# Nanobody replacements against a HicA family toxin

The target was an addiction module toxin of the HicA family from Cysteiniphilum, possibly a single domain of it.

Target sequence: MITMPVSAKFVLNELLKNGWQLARVTGSHHILKKNDITIALPVHGSKDLKLGLLKDIEKKSKIKFKK

Starting nanobody, numbered sequentially along the chain: QVQLVESGGGLVQAGGSLRLSCAASGITDSLYYMGWYRQAPGKERELVAGILFKLGLTYYADSVKGRFTISRDNAKNTVYLQMNSLKPEDTAVYYCAALGLDSSEGLYWGQGTQVTVSS

In silico complex, binder last:
């Protein structure tokens, strides 16, 4: 599987489009909730997510993020 | 104390347009997010459109994309929802919601404004 870099802004937008609700923002940390599942997503401008965090979010959300 | 006041709802024929406004007042901190949600009878409240002020992101539900536009007044805590090509399926109570920067209080909600689209 070839994984391209994915920005935190892109992931945030995709989560919102897939029914995740923005519940709180503390500093750069965006807390999103859906069906009793919580995702914490750090968003710093246009920076890409680290691969480990991206894969964790893909597992929790069941979304594969591709630009 | 934060208050959200929606306006602009009403009765309109299918194919028509409405413009909703939401003004936030009583805020001592900057708002980070404002959005529009809607709830039809017997259905769950759904996100319609949102704007994250600091990030410059806008979001639209697929059901309204291309027909609705969210915008804001640059200097104020006010957002608008321009609703074009309205369908009977858009009939709902529309709620404004806001989230303050670094707030632990979660979303603030308005009282809602009714939009009714007749065929």
């Amino acid at each position: 599987m070839i994984t391209m870099p994915v920005s935190a802004k892109f992931v945030l937008n995709e989560l919102l489009k897939n029914g995740w609700q923005l519940a709180r923002v503390t500093g750069s940390h965006h807390i999103l909730k859906k069906n009793d599942i919580t995702i914490a997503l750090p968003v710093h401008g246009s920076k890409d997510l680290k691969l480990g965090l991206l894969k964790d979010i893909e597992k929790k959300s069941k979304i594969k993020f591709k630009k | 104390q934060v208050q959200l006041v929606e306006s602009g709802g009403g009765l309109v024929q299918a194919g028509g347009s409405l413009r909703l406004s939401c003004a936030a007042s009583g805020i001592t901190d900057s708002l980070y997010y404002m959005g529009w949600y809607r709830q039809a009878p017997g259905k769950e409240r759904e996100l319609v459109a949102g704007i994250l002020f600091k990030l410059g992101l806008t979001y639209y539900a697929d059901s309204v994309k291309g027909r609705f536009t969210i915008s804001r007044d640059n200097a104020k805590n006010t957002v608008y929802l321009q609703m074009n090509s309205l369908k009977p399926e858009d009939t709902a109570v529309y709620y404004c919601a806001a989230l303050g920067l670094d707030s632990s209080e979660g979303l603030y909600w308005g009282q809602g404004t009714q939009v009714t689209v007749s065929s």

Nothing here was measured: the structures were computed, and every effect on binding was a judgement drawn from how a structure prediction model rated the interface.

## 1. Y32->V and L52->E

The first candidate combined Y32->V in CDR1 with L52->E in CDR2. The starting nanobody, our first incumbent, had no reliable placement on the target, so neither old residue had assignable contacts. The pair was predicted to be deleterious. Trading an aromatic ring for a short branch, and a hydrophobic side chain for an acid, left the placement uncertain.

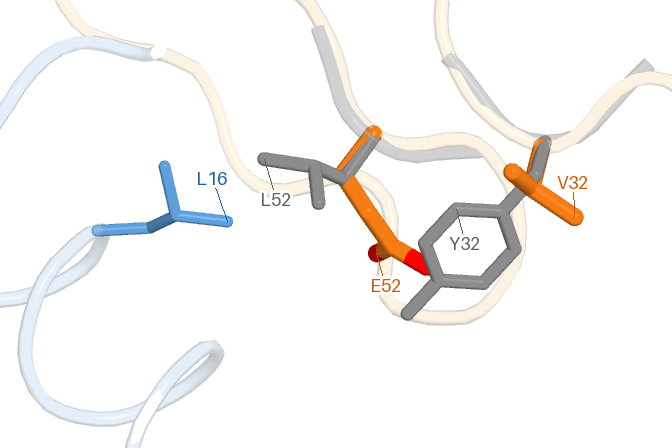
Y32->V and L52->E are shown with target L16, the old binder laid onto the new pose, with old side chains gray, new ones orange and target residues blue. The close-ups each come from a single predicted structure, whose polar contacts are dashed; the description keeps to bonds found in a majority of the models.

## 2. Y59->W and L99->W

Y59->W in CDR2 and L99->W in CDR3 enlarged two side chains whose partners were unknown. This candidate was inferior by the score. Tryptophan offers a broad surface for burial, but no convincing complex emerged to explain the result.

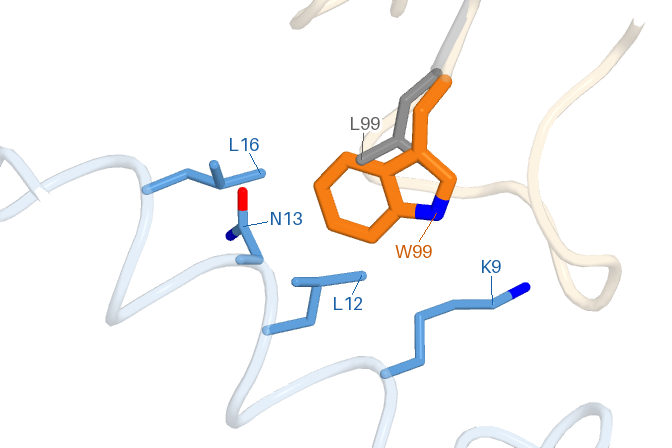
L99->W is shown with target K9, L12, N13 and L16, the old binder laid onto the new pose.

## 3. L55->S, Y59->V and D102->L

L55->S and Y59->V shrank two CDR2 residues, while D102->L removed a charge from CDR3. None had established contacts. Together they were expected to hurt binding. The nanobody still lacked a dependable position, and no single replacement could be blamed.

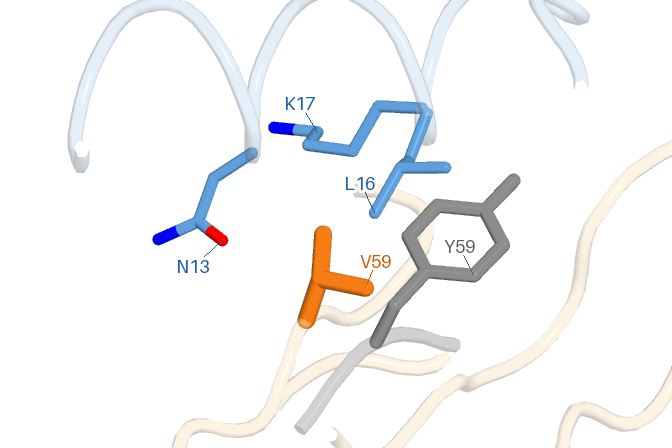
Y59->V is shown with target N13, L16 and K17.

## 4. L55->V, L99->F and D102->H

Next came L55->V in CDR2, with L99->F and D102->H placing rings in CDR3, again at sites without known partners. The prediction was deleterious. With the docking still unresolved, there were no trustworthy contacts from which to infer a cause.

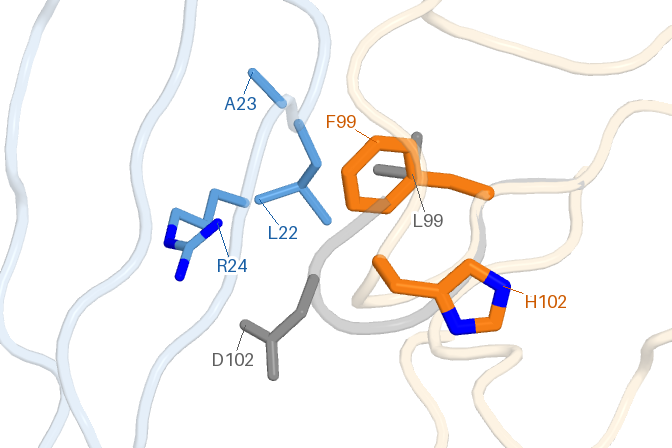
L99->F and D102->H are shown with target L22, A23 and R24, the old binder laid onto the new pose.

## 5. Y32->F, Y33->S and L55->I

In CDR1, Y32->F removed a hydroxyl and Y33->S removed a ring; in CDR2, L55->I moved a branch point. What the old residues touched was undetermined. By the score the candidate was inferior, and it too failed to settle on the target.

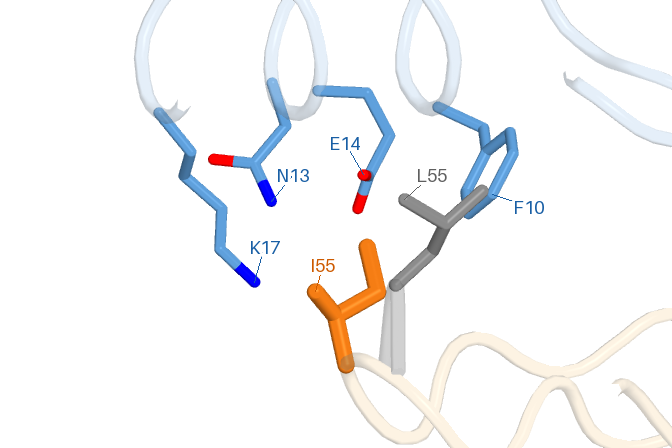
L55->I is shown with target F10, N13, E14 and K17, the old binder laid onto the new pose.

## 6. Y32->R and Y33->G

Y32->R and Y33->G exchanged the adjacent CDR1 tyrosines, neither with a defined partner, for a long cation and a flexible glycine. These replacements were expected to hurt. Both aromatic surfaces were gone, but without a credible complex their role could not be judged.

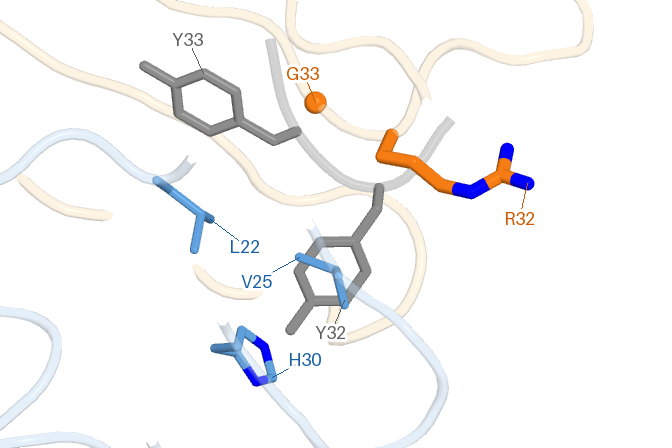
Y32->R and Y33->G are shown with target L22, V25 and H30.

## 7. S104->D and L107->Y

S104->D added an acid to CDR3, and L107->Y added an aromatic ring with a hydroxyl. Neither old residue had a contact I could assign. The pair was predicted to be strongly beneficial and became the incumbent.

The nanobody now took up a well-defined position. Its D104 formed a salt bridge with target R24, while Y107 lay against target L22 and hydrogen bonded to that residue's backbone. Both partners belonged to a strand, where tyrosine can cover a hydrophobic side chain and satisfy an exposed backbone group at once. These interactions plausibly anchored CDR3, though their contributions were not separated.

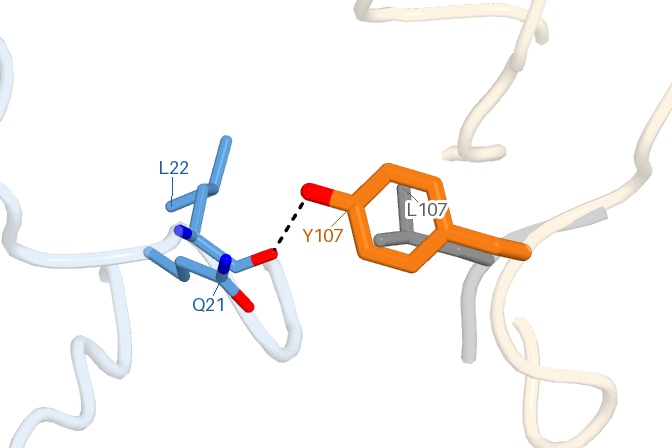
L107->Y is shown with target Q21 and L22.

## 8. L55->V and L57->R

L55->V and L57->R both altered CDR2. In the incumbent, L55 rested against target V43 and hydrogen bonded through its own backbone to target K9, while L57 lay on the target helix at K9, L12 and N13. The candidate was far inferior by the score, and the defined placement disappeared. Valine may have been too short to reach V43, and arginine brought positive charge to a partly hydrophobic patch beside a lysine.

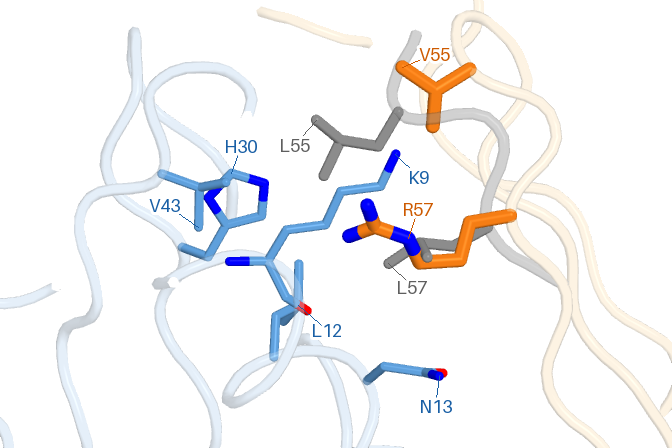
L57->R and L55->V are shown with target K9, L12, N13, H30 and V43, the variant laid onto the earlier design's pose.

## 9. L57->M and L99->N

L57->M changed the leucine lying on target K9, L12 and N13, and L99->N changed the CDR3 leucine that met target L22. A large deleterious effect was predicted, with no reliable complex remaining. Asparagine is a poor partner for leucine, and methionine, though hydrophobic, is unbranched and more flexible. Either could have loosened the fit.

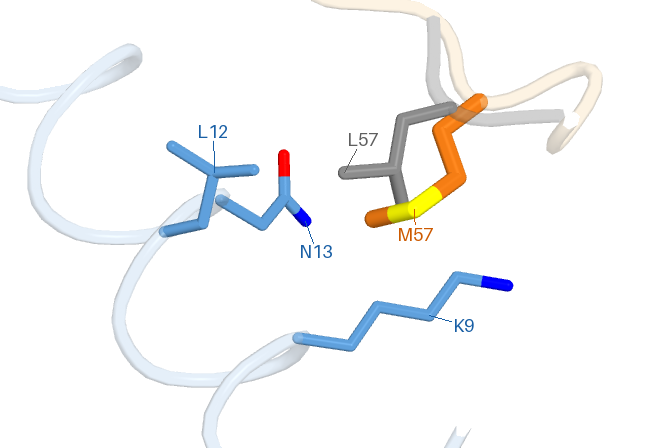
L57->M is shown with target K9, L12 and N13, the variant laid onto the earlier design's pose.

## 10. Y33->W, F53->L and D102->R

This candidate carried Y33->W, F53->L and D102->R. Binder Y33 only grazed target L22, and F53 had no consistent partner. D102 made a main-chain hydrogen bond with target V25 and also bonded to the backbone of target G27. The set was expected to hurt badly, and the docking became uncertain. Reversing the charge at 102 may have disturbed that polar arrangement, although the bulkier tryptophan or a reshaped CDR2 could also have contributed.

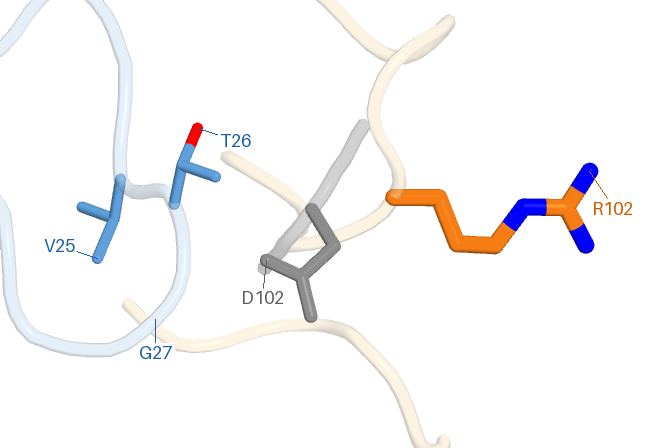
D102->R is shown with target V25, T26 and G27, the variant laid onto the earlier design's pose.

## 11. L101->S, E105->A and Y107->N

L101->S, E105->A and Y107->N all shortened CDR3 side chains. L101 had leaned on target V25, E105 had no lasting contact, and Y107 had both packed and hydrogen bonded at target L22. The score placed this candidate far below the incumbent. It had no dependable position, perhaps because two small polar residues could not cover the hydrophobic side chains of the target strand.

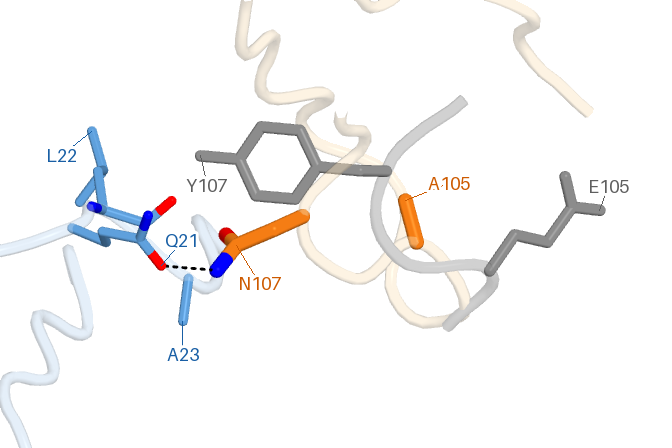
Y107->N and E105->A are shown with target Q21, L22 and A23.

## 12. S30->N, L101->R and E105->A

S30->N in CDR1 accompanied L101->R and E105->A in CDR3. Of the old residues, only L101 touched the target consistently, at V25. The combination was predicted to be beneficial, and all three replacements passed into the new incumbent.

R101 kept the packing on target V25 and added a hydrogen bond to the backbone of target G27. Arginine can lay its aliphatic stem on a hydrophobic residue while its tip reaches a carbonyl, which serine could not have managed. That was a plausible source of the gain, but N30 and A105, despite making no steady contacts, could have acted indirectly.

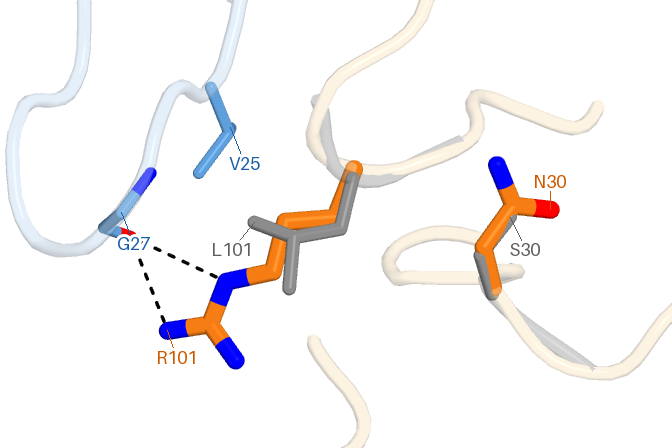
L101->R and S30->N are shown with target V25 and G27.

## 13. Y32->D, L99->F and D102->E

The replacements here were Y32->D, L99->F and D102->E. Binder Y32 spanned target L22, V25 and H30 and hydrogen bonded to the histidine. L99 met target L22, and D102 bonded to the target backbone at V25 and G27. They were predicted to be strongly deleterious, and the complex lost its definition. An aspartate at 32 put charge where a ring had covered hydrophobic surface, and phenylalanine may have crowded the site at 99.

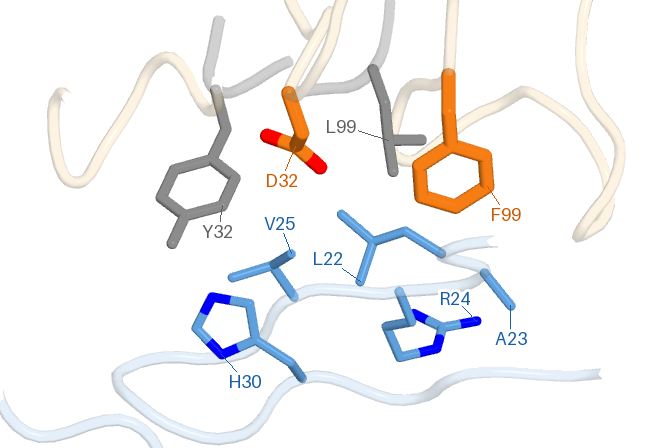
L99->F and Y32->D are shown with target L22, A23, R24, V25 and H30.

## 14. L57->R and L99->M

L57->R and L99->M revisited the leucines that sat, respectively, on target K9, L12 and N13 and on target L22. This pairing was expected to hurt considerably. No trustworthy placement survived, as in candidate 8, which also carried R57. That recurrence cast suspicion on a cation near target K9 without clearing the methionine.

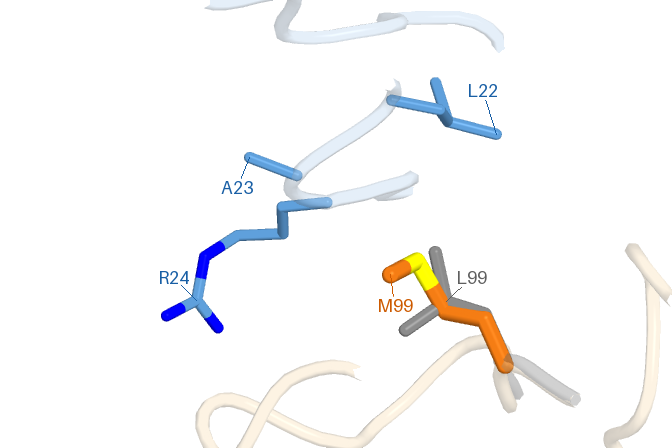
L99->M is shown with target L22, A23 and R24, the variant laid onto the earlier design's pose.

## 15. L57->V and L99->H

L57->V shortened the side chain facing target K9, L12 and N13, while L99->H set a polar ring in place of the leucine at target L22. By the score, the result was far inferior. The docking again became unreliable, suggesting that reach at 57, hydrophobic shape at 99, or both mattered.

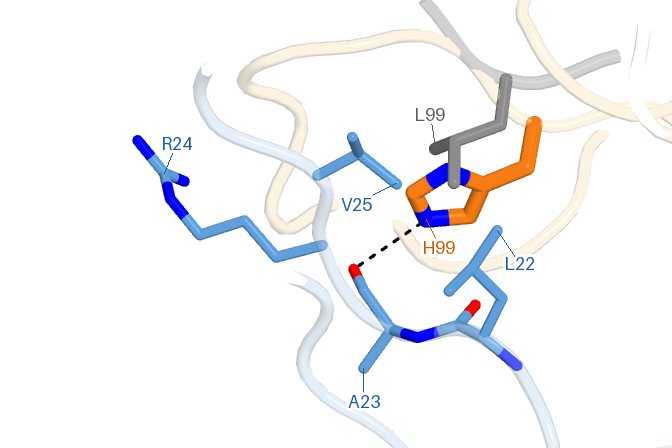
L99->H is shown with target L22, A23, R24 and V25.

## 16. T58->H, Y59->V and D104->Q

T58->H and Y59->V in CDR2 were joined by D104->Q in CDR3. T58 had brushed target N13, Y59 had rested on target L16, and D104 had held the salt bridge to target R24. The candidate was superior by the score and took over as incumbent.

H58 still only skimmed target N13, but V59 packed on both N13 and L16. Q104 gave up the salt bridge and scarcely met R24. Elsewhere, binder Y33 gained packing on target L22, framework L47 on target L16, and L55 on target K9. Binder L57 lost its packing on target K9, R101 its packing on target V25, and D102 its bond to target G27.

The smaller valine may have let the nanobody reseat against the helix. It had also appeared in the inferior candidate 3, however, so any benefit could depend on context. The salt bridge was evidently dispensable in this model.

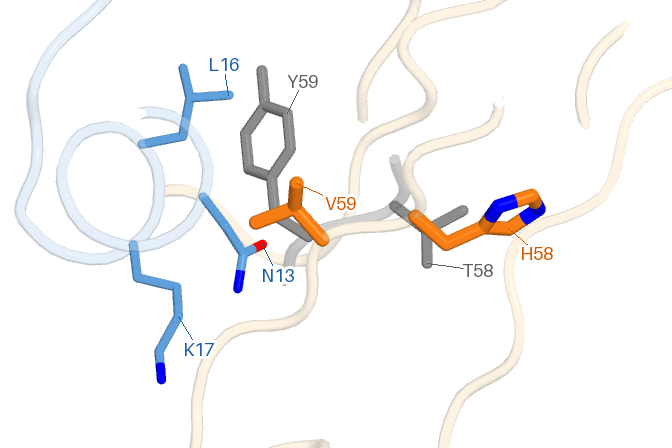
Y59->V and T58->H are shown with target N13, L16 and K17.

## 17. D102->E, Q104->R and Y107->N

D102->E, Q104->R and Y107->N were all in CDR3. D102 had paired its backbone with that of target V25, Q104 had grazed target R24, and Y107 had covered target Q21 and L22 while bonding to the L22 backbone. The trio was expected to hurt binding.

E102 preserved the main-chain bond and added packing on target T26. R104, however, sat near the like charge of target R24, and N107 made only glancing contact with Q21 and L22, without the hydrogen bond. Binder L99 picked up target A23 and R24, while L52 lost target L12. Repulsion and the missing ring probably outweighed the added packing.

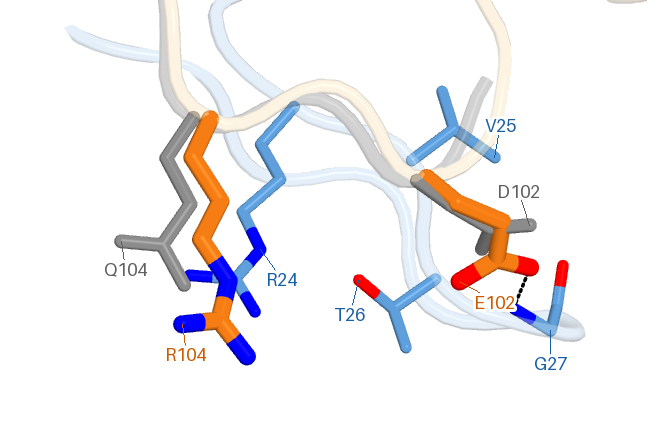
D102->E and Q104->R are shown with target R24, V25, T26 and G27.

## 18. Y32->L, L55->F and Y107->H

Y32->L, L55->F and Y107->H involved all three loops. Y32 had packed on target V25 and H30, bonding to the latter. L55 had engaged target K9 and V43, and Y107 target Q21 and L22. The predicted effect was strongly deleterious, leaving no secure placement. Leucine lacks a hydroxyl, histidine lacks tyrosine's reach, and phenylalanine may have been too bulky at 55; the causes could not be separated.

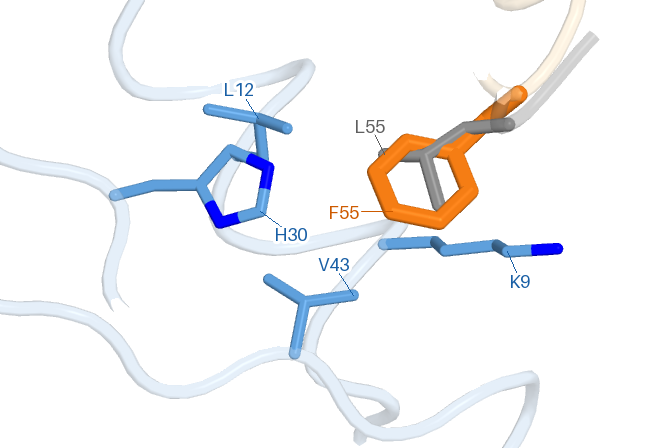
L55->F is shown with target K9, L12, H30 and V43.

## 19. L55->D, L57->I and L99->V

L55->D, L57->I and L99->V changed three leucines. L55 had packed on target K9 and V43 with a backbone bond to K9, L57 had lain on target L12 and N13, and L99 had met target L22. This candidate was far inferior by the score.

D55 found no stable partner, even with target K9 available to pair with an acid. I57 packed on K9 instead of L12 and N13, and V99 hardly reached L22. Binder Y32 left target H30 for target L22 and R24, bonding to the R24 backbone, and L52 lost target L12. The interface seemed to have slipped once the leucines no longer filled their sites.

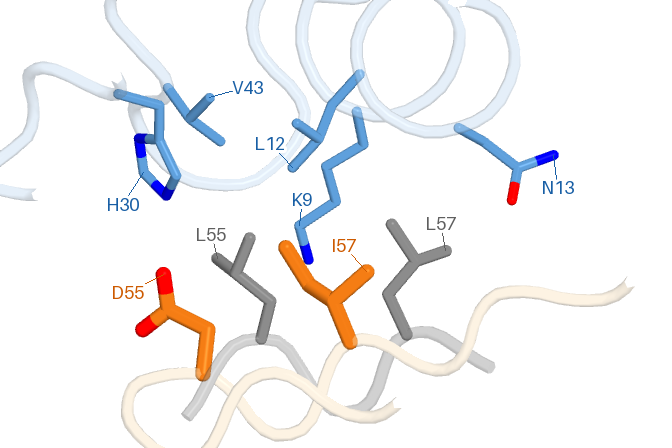
L57->I and L55->D are shown with target K9, L12, N13, H30 and V43.

## The best design and what the predictions favored

Candidate 16 was the best overall, far superior to the start by the score and with a confidently predicted interface. Relative to the start it carried S30->N, T58->H, Y59->V, L101->R, S104->Q (by way of aspartate), E105->A and L107->Y.

Final sequence: QVQLVESGGGLVQAGGSLRLSCAASGITDNLYYMGWYRQAPGKERELVAGILFKLGLHVYADSVKGRFTISRDNAKNTVYLQMNSLKPEDTAVYYCAALGRDSQAGYYWGQGTQVTVSS

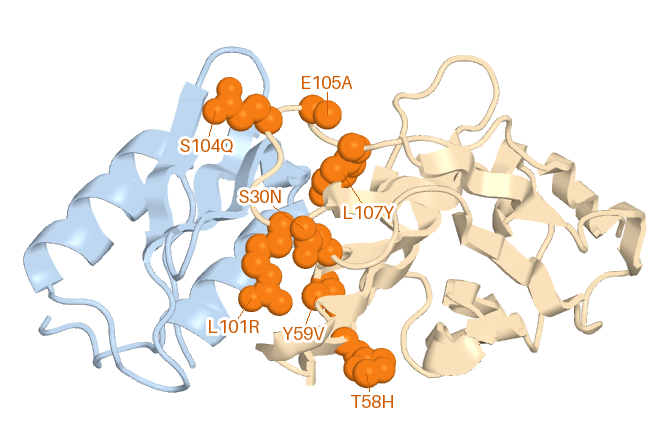
The whole final complex is shown with the target pale blue, the binder pale orange and the side chains that differ from the start as orange spheres.

Along the target helix, the predictions favored medium-sized aliphatic side chains: binder L52 and L57 on target L12, V59 and framework L47 on target L16, and L55 between target K9 and V43. Framework D62 added a salt bridge to target K17.

On the strands, they favored tyrosines that both packed and hydrogen bonded, with binder Y32 at target V25 and H30, and Y107 at target Q21 and L22. Binder Y33 and L99 completed the cover of target L22, while D102 paired with target V25 through its backbone. Position 104 accepted an acid or a neutral amide.

The predictions argued against positive charge at binder 57 or 104, near target K9 and R24, against shrinking the tyrosines at 32 and 107, and against even conservative replacements of the leucines at 55, 57 and 99. Because replacements always came in groups, these were recurring patterns rather than isolated effects.